Q: The target is a type II toxin-antitoxin system RelE/ParE family toxin from Cytophagales: MNYSVKWLPEAEITYAMVIGYLEENWTAKEINSFLNRTDEVISFISRNPKQYLYSKKKEVYRAVVTKQISLYYRIKLKEIELLVFWDSRQNPAKLKV

The starting nanobody, numbered sequentially along its chain, is: EVQLVESGGGVVQPGGSLRLSCAASGFALSSAYNYWYRQAAGIERELIASISTSGKTNYVDSVKGRFTISRDNSENTMYLQMNSLRAEDTGLYYCAALFFDRSISPWKRYWGQGTLVTVSS

Folding the sequences together gives this model.
């Protein structure tokens, strides 16, 4: 049984920002790697959402998508809420999960 | 229903040209990131060209200068002009689109069925 997946607004915005950045600054290989990894990670989250790193304090999970990009999400009842795509090179204080 | 349909594949000699088409329905290509992929036998599907919502293009090194991706928004169709074709360009060519639509599906790539290109002497 798969959980349903809901993209919260910040996840939508930050995913689009990562795509825009990659299309402007990186090769087709890096673009494709990010797209493939994202699809794979979200599929895996929907099937086994508790397998990734969990922060009890913030009550969120973190899945690594690429070396630089992590996806934060939480489980609410029968739903997975995708919260934000986060570039680990950014100031950690800006992460609002 | 979201659909992407490729056409224009065929058999061509080395050094020849082909133009592939990808007709889209159910969404506007101009609101999506659009991609061409290829897959040779026994190899994973490889992204070879992209065109962004603003029209910016990117290519892998192996096709740069030989292939041109373009989009005709009035026909809702994307193209891949392939020149100076080589034997290693042989494979199935797929178009793909990445767009966001809360009513249909979140951000993900939608795929066509592929069109076969064979470059042989």
């Amino acid at each position: 049984m798969n959980y349903s997946v809901k993209w919260l607004p910040e996840a939508e915005i930050t995913y689009a920002m990562v795509i825009g950045y990659l299309e402007e600054n990186w090769t087709a290989k890096e673009i494709n790697s990010f797209l493939n990894r994202t699809d794979e990670v979200i599929s895996f989250i929907s099937r086994n959402p508790k397998q990734y790193l969990y922060s009890k304090k913030k009550e969120v999970y973190r899945a690594v998508v690429t070396k630089q990009i992590s996806l934060y999400y939480r489980i609410k009842l029968k739903e997975i809420e995708l919260l934000v795509f986060w570039d680990s090179r950014q100031n950690p204080a800006k992460l609002k999960v | 229903e979201v659909q992407l349909v490729e056409s224009g594949g065929g058999v061509v000699q080395p050094g020849g040209s082909l133009r592939l088409s990808c007709a889209a329905s159910g969404f506007a290509l101009s609101s999506a990131y659009n991609y061409w992929y290829r897959q040779a036998a026994g190899i994973e599907r490889e992204l070879i060209a992209s065109i962004s919502t603003s029209g910016k293009t990117n290519y892998v090194d192996s096709v740069k200068g030989r292939f041109t991706i373009s989009r005709d928004n009035s026909e809702n169709t994307m193209y891949l002009q392939m020149n100076s074709l080589r034997a290693e360009d042989t494979g199935l060519y797929y178009c793909a689109a990445l767009f966001f639509d809360r009513s249909i599906s979140p951000w993900k790539r939608y795929w066509g069925q592929g069109t076969l290109v064979t470059v042989s002497s």

A: All the structures and binding effects discussed here are predictions, not measurements.

Q: Is the R102G, W107F variant a predicted improvement or a regression over our reference, the starting design?

A: A regression, so the reference stays. Binder Arg102 forms a salt bridge with target Glu12, which glycine cannot replace. Binder Trp107 rests against target Trp7, Tyr15 and Ala16, and the smaller phenylalanine no longer reaches Ala16. Either loss could matter.

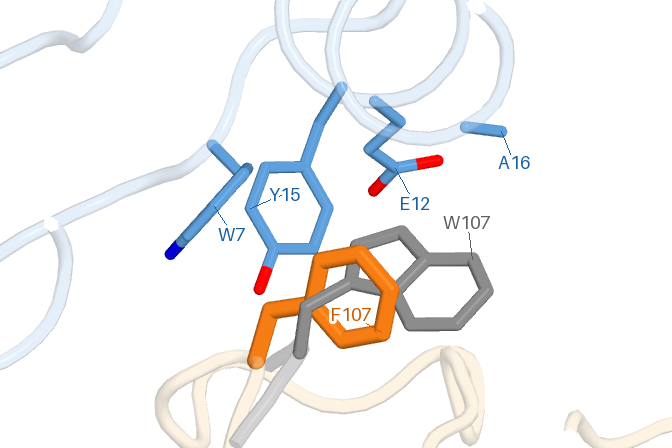
W107F beside target Trp7, Glu12, Tyr15 and Ala16, with the old side chain gray, the new one orange and target residues blue. Here and below, any dashes link polar atoms that lie close in one sampled model; some don't hold up in repeat predictions, and the text doesn't count them.

Q: Should I expect Y35R, S50T and R109D to leave binding intact, or change it?

A: Expect a large change for the worse. In the reference, binder Tyr35 and Ser50 hydrogen-bond to target Glu23, while binder Arg109 hydrogen-bonds to target Asn32 and Asn36, touches Leu35 and pairs with Asp39. An aspartate facing Asp39 might be repelled, but the variant has no reliable bound structure to confirm this.

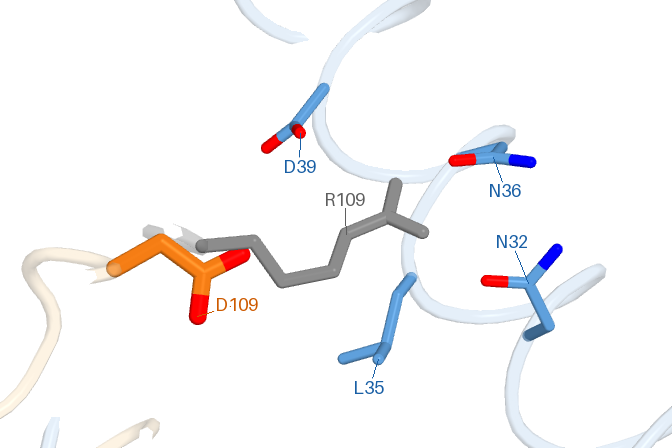
R109D beside target Asn32, Leu35, Asn36 and Asp39.

Q: Do N58W, F100Y and R109L improve predicted binding?

A: No, they make it much worse, and the binder's placement becomes uncertain. Leucine cannot supply binder Arg109's charge or side-chain hydrogen bonds. Binder Asn58's hydrogen bond to the target Glu23 backbone and binder Phe100's contact with target Glu12 may also suffer.

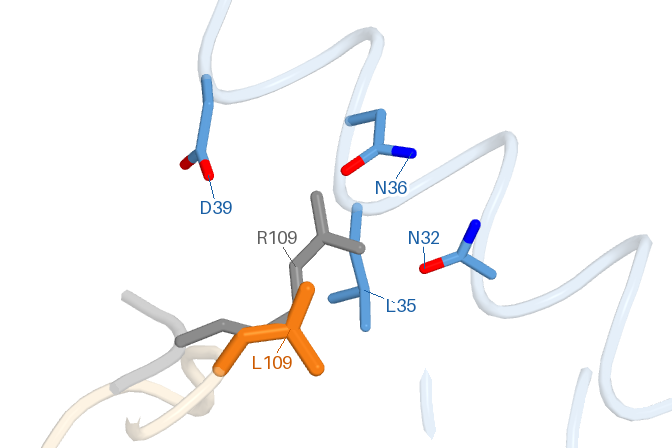
R109L beside target Asn32, Leu35, Asn36 and Asp39.

Q: Do K56R, F99P and W107F confer improved recognition of the target?

A: No, predicted recognition worsens. Binder Arg56 trades a hydrogen bond to target Glu24's backbone for a salt bridge with its side chain, and binder Phe107 touches target Glu12 but misses Ala16. Binder position 99 makes no lasting contact, though proline might reshape the loop. Despite some new packing elsewhere, binder Tyr35, Leu98 and Pro106 lose their respective links to target Glu23, Ile19 and Trp7.

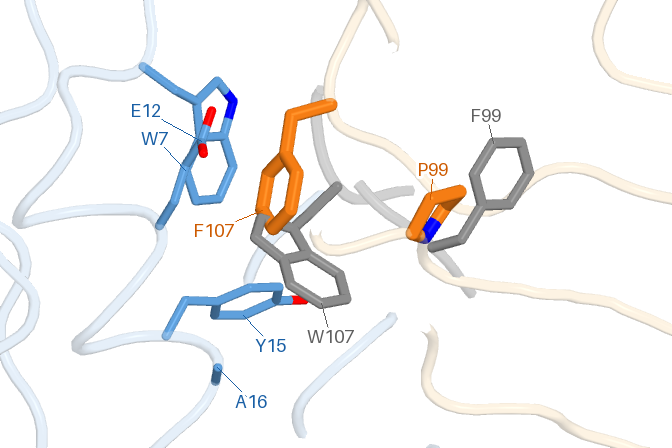
W107F and F99P, with target Trp7, Glu12, Tyr15 and Ala16.

Q: Is the S50F, F100L, W107M variant an improvement or a regression?

A: A predicted regression. Binder Phe50 touches target Glu23 but lacks serine's hydrogen-bonding hydroxyl, and binder Asn58 loses its bond to that residue too. Binder Leu100 shifts from target Glu12 to Ala16, while binder Met107 does the reverse. Leaving Glu23 with fewer polar partners is one plausible cost.

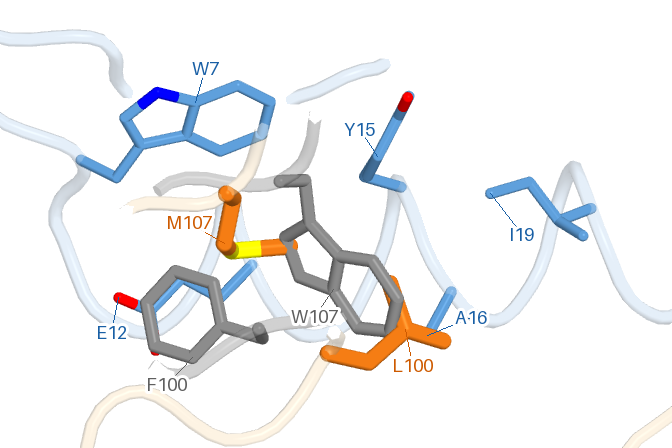
W107M and F100L, with target Trp7, Glu12, Tyr15, Ala16 and Ile19.

Q: Should I expect Y59M, R102L and R109N to preserve binding, or change it?

A: Expect it to worsen greatly, with no trustworthy bound arrangement. Binder Tyr59 only grazes target Ala28, but the two arginines pair with target Glu12 and Asp39, so removing their positive charges seems the likelier cause.

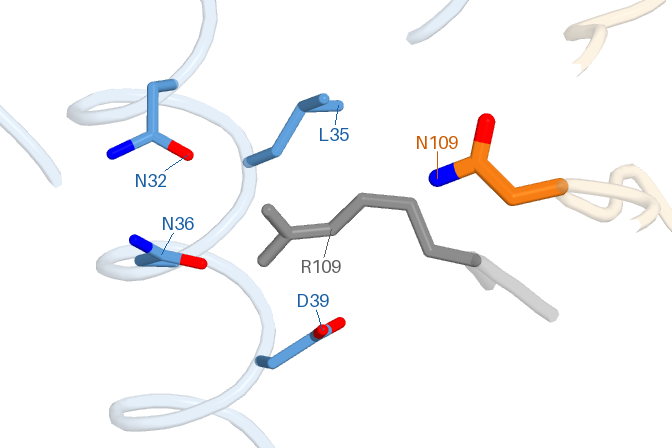
R109N beside target Asn32, Leu35, Asn36 and Asp39.

Q: Do Y35I, K56N and N58H improve binding?

A: No, predicted binding is far worse, and the new contacts are uncertain. The original binder residues all hydrogen-bond to target Glu23 or Glu24. Isoleucine lacks tyrosine's hydroxyl, and the other substitutions alter reach and geometry, which may disrupt this network.

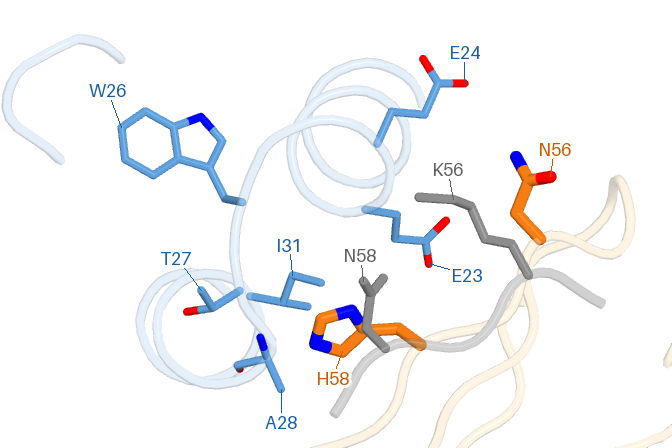
N58H and K56N, with target Glu23, Glu24, Trp26 and their neighbours.

Q: Do A28T and S52R confer improved recognition?

A: Yes, predicted recognition improves, and this becomes the reference. Unlike the serine, binder Arg52 engages the target, lying against Glu23 and forming a salt bridge with Glu24, which binder Lys56 now pairs with too. Positive charge plausibly suits this acidic patch. Binder position 28 has no stable contact before or after, though its contribution cannot be excluded.

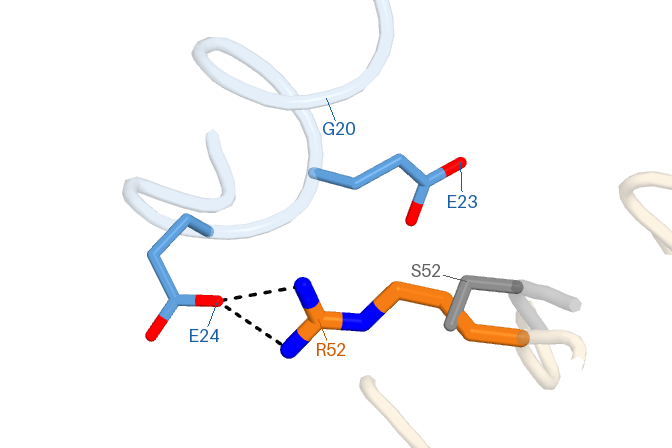
S52R beside target Gly20, Glu23 and Glu24.

Q: Is the L98F, F100Y variant an improvement or a regression over that reference?

A: A large predicted regression. Binder Phe98 keeps leucine's contacts with target Tyr15, Ile19 and Leu35, and binder Tyr100 still touches target Glu12 while adding a hydrogen bond to it. These contacts do not explain the decline, although the bulkier side chains might fit poorly.

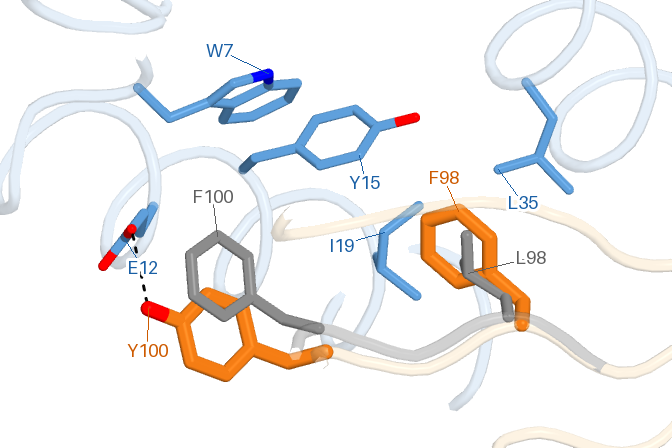
L98F and F100Y, with target Trp7, Glu12, Tyr15, Ile19 and Leu35.

Q: Should I expect S50R, R52Y and R109K to leave binding intact, or change it?

A: Expect much worse binding, with the binder no longer reliably placed. Binder Ser50 sits against target Glu23 and Trp26, where arginine may be too large. Binder Tyr52 lacks the charge that pairs with target Glu24, and binder Lys109, though positive, lacks arginine's broad hydrogen-bonding group.

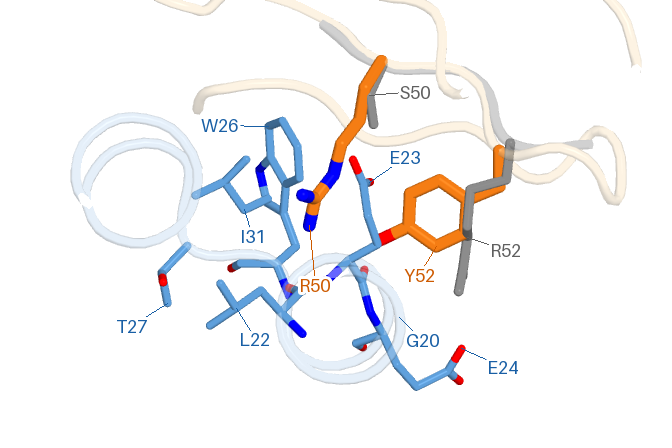
S50R and R52Y laid onto the earlier design's pose, near target Glu23, Glu24 and Trp26.

Q: Do R52S, S54T and S105G improve predicted binding?

A: Yes, and this becomes the reference, retaining A28T. Binder Ser52 still touches target Glu23. The salt bridges to target Glu24 disappear, but binder position 54, previously unengaged, now hydrogen-bonds to it. Binder position 105 has no lasting contact either way, though glycine may help the loop settle, since binder Trp107 gains packing against target Glu12. No substitution earns the credit alone.

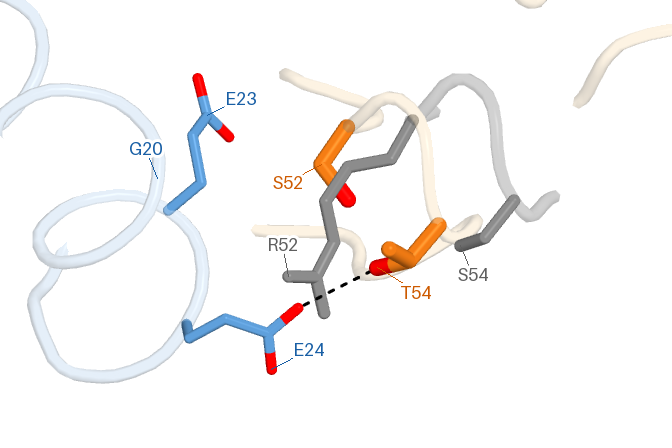
R52S and S54T, with target Gly20, Glu23 and Glu24.

Q: Do A32S and G105S confer improved recognition?

A: No, predicted recognition worsens sharply. Neither binder position steadily touches the target, before or after. At target Glu12, binder Trp107 loses packing while binder Arg102 gains a salt bridge. That exchange hardly explains so large a drop, so loop shape may be involved.

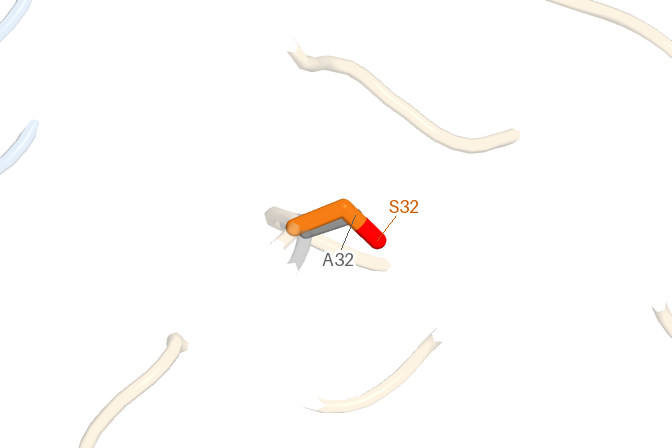
A32S, with no target residue near enough to be drawn.

Q: Is the N58S, Y59W, F100I variant an improvement or a regression?

A: A large predicted regression. Binder Ser58 loses asparagine's bond to the target Glu23 backbone and its packing against target Ala28 and Ile31. Binder Lys56 picks up that backbone bond, but binder Tyr35 and Ser50 stop hydrogen-bonding to Glu23, suggesting a weakened polar network. Binder Trp59 makes no stable contact, while binder Ile100 keeps touching target Glu12.

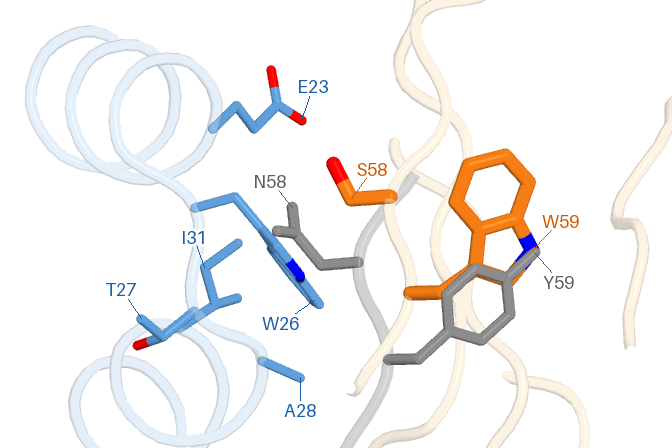
N58S and Y59W, with target Glu23, Trp26, Thr27, Ala28 and Ile31.

Q: Should I expect S52F, W107L and R109K to preserve binding, or change it?

A: Expect a steep decline, with no dependable model of the complex. Phenylalanine may crowd target Glu23, leucine offers less surface to target Trp7 and Tyr15, and lysine may fail to span target Asn36 and Asp39. Their effects cannot be separated.

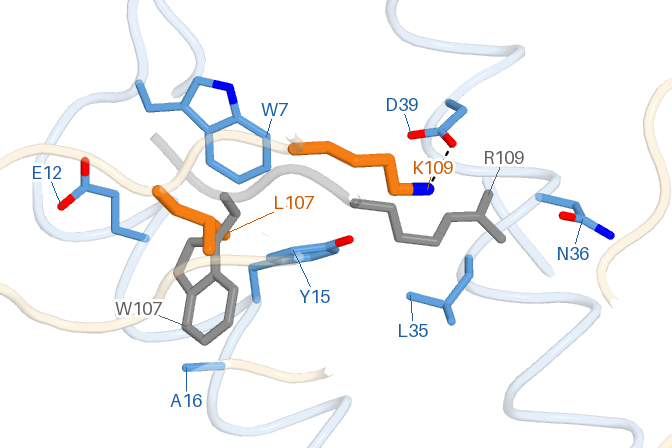
W107L and R109K, with target residues including Trp7, Tyr15, Asn36 and Asp39.

Q: Do S31T and T54S improve predicted binding?

A: No, they are roughly neutral, so the reference stays. Binder position 31 remains unengaged, and binder Ser54 hydrogen-bonds to target Glu24 as threonine does, suggesting that threonine's methyl group is dispensable.

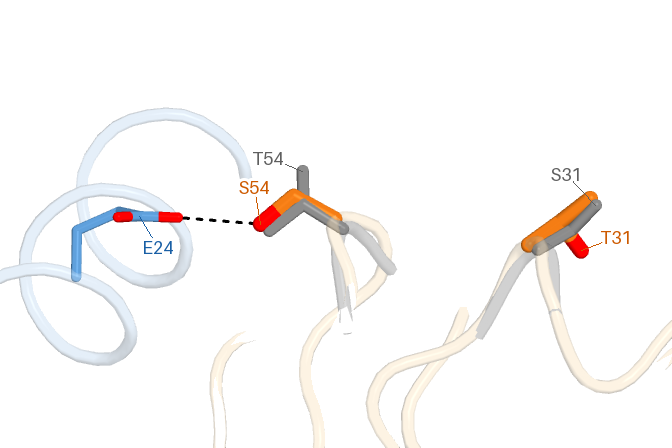
T54S and S31T, with target Glu24.

Q: Do T54S, D101N and P106A confer improved recognition?

A: Yes, predicted recognition improves, and all three are kept. Binder Ser54 retains the bond to target Glu24, binder Ala106 touches target Trp7 as proline does, and binder position 101 still has no lasting contact. Nearby, binder Phe100 gains contact with target Trp7 and binder Arg102 pairs with target Glu12, although binder Trp107 loses its packing there. Removing a negative charge or a rigid proline may let the loop fit better.

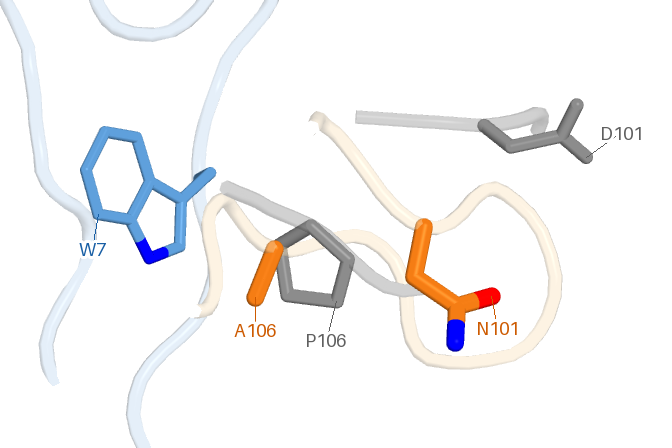
P106A and D101N, with target Trp7.

Q: Which design is best overall?

A: The one carrying A28T, D101N, S105G and P106A, with positions 52 and 54 back to serine. It is predicted to bind far better than the start: EVQLVESGGGVVQPGGSLRLSCAASGFTLSSAYNYWYRQAAGIERELIASISTSGKTNYVDSVKGRFTISRDNSENTMYLQMNSLRAEDTGLYYCAALFFNRSIGAWKRYWGQGTLVTVSS

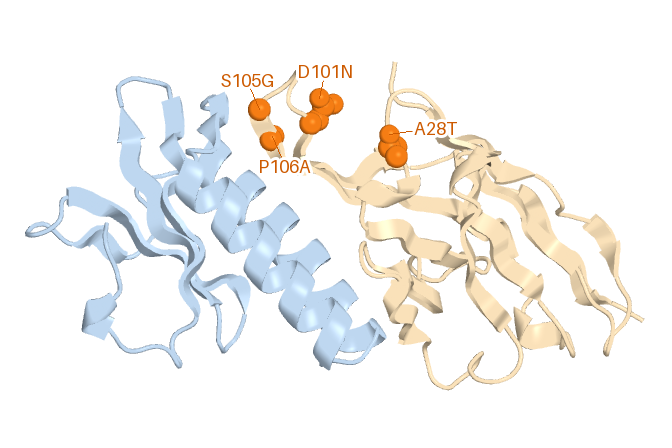
The final complex, with the target pale blue, the binder pale orange and side chains that differ from the start as orange spheres.

Q: What does this target want from a binder?

A: The predictions favor hydrogen-bond donors around target Glu23 and Glu24, supplied by binder Tyr35, Ser50, Asn58 and a small hydroxyl-bearing residue at 54. They favor hydrophobic cover over target Trp7, Tyr15, Ala16 and Ile19, from binder Leu98, Phe100 and the broad Trp107. Binder arginines at 102 and 109 complement target Glu12 and Asp39, while the binder's framework Tyr37 and Leu47 meet the region around target Asn32.

They disfavor stripping polar partners from target Glu23, shrinking binder Trp107, or enlarging binder positions 98 and 100 together. Every variant replacing binder Arg109, even with lysine, fares far worse. Loop positions without direct contacts also seem to matter, so they deserve care. Because substitutions always come in groups here, each single-position preference remains an inference.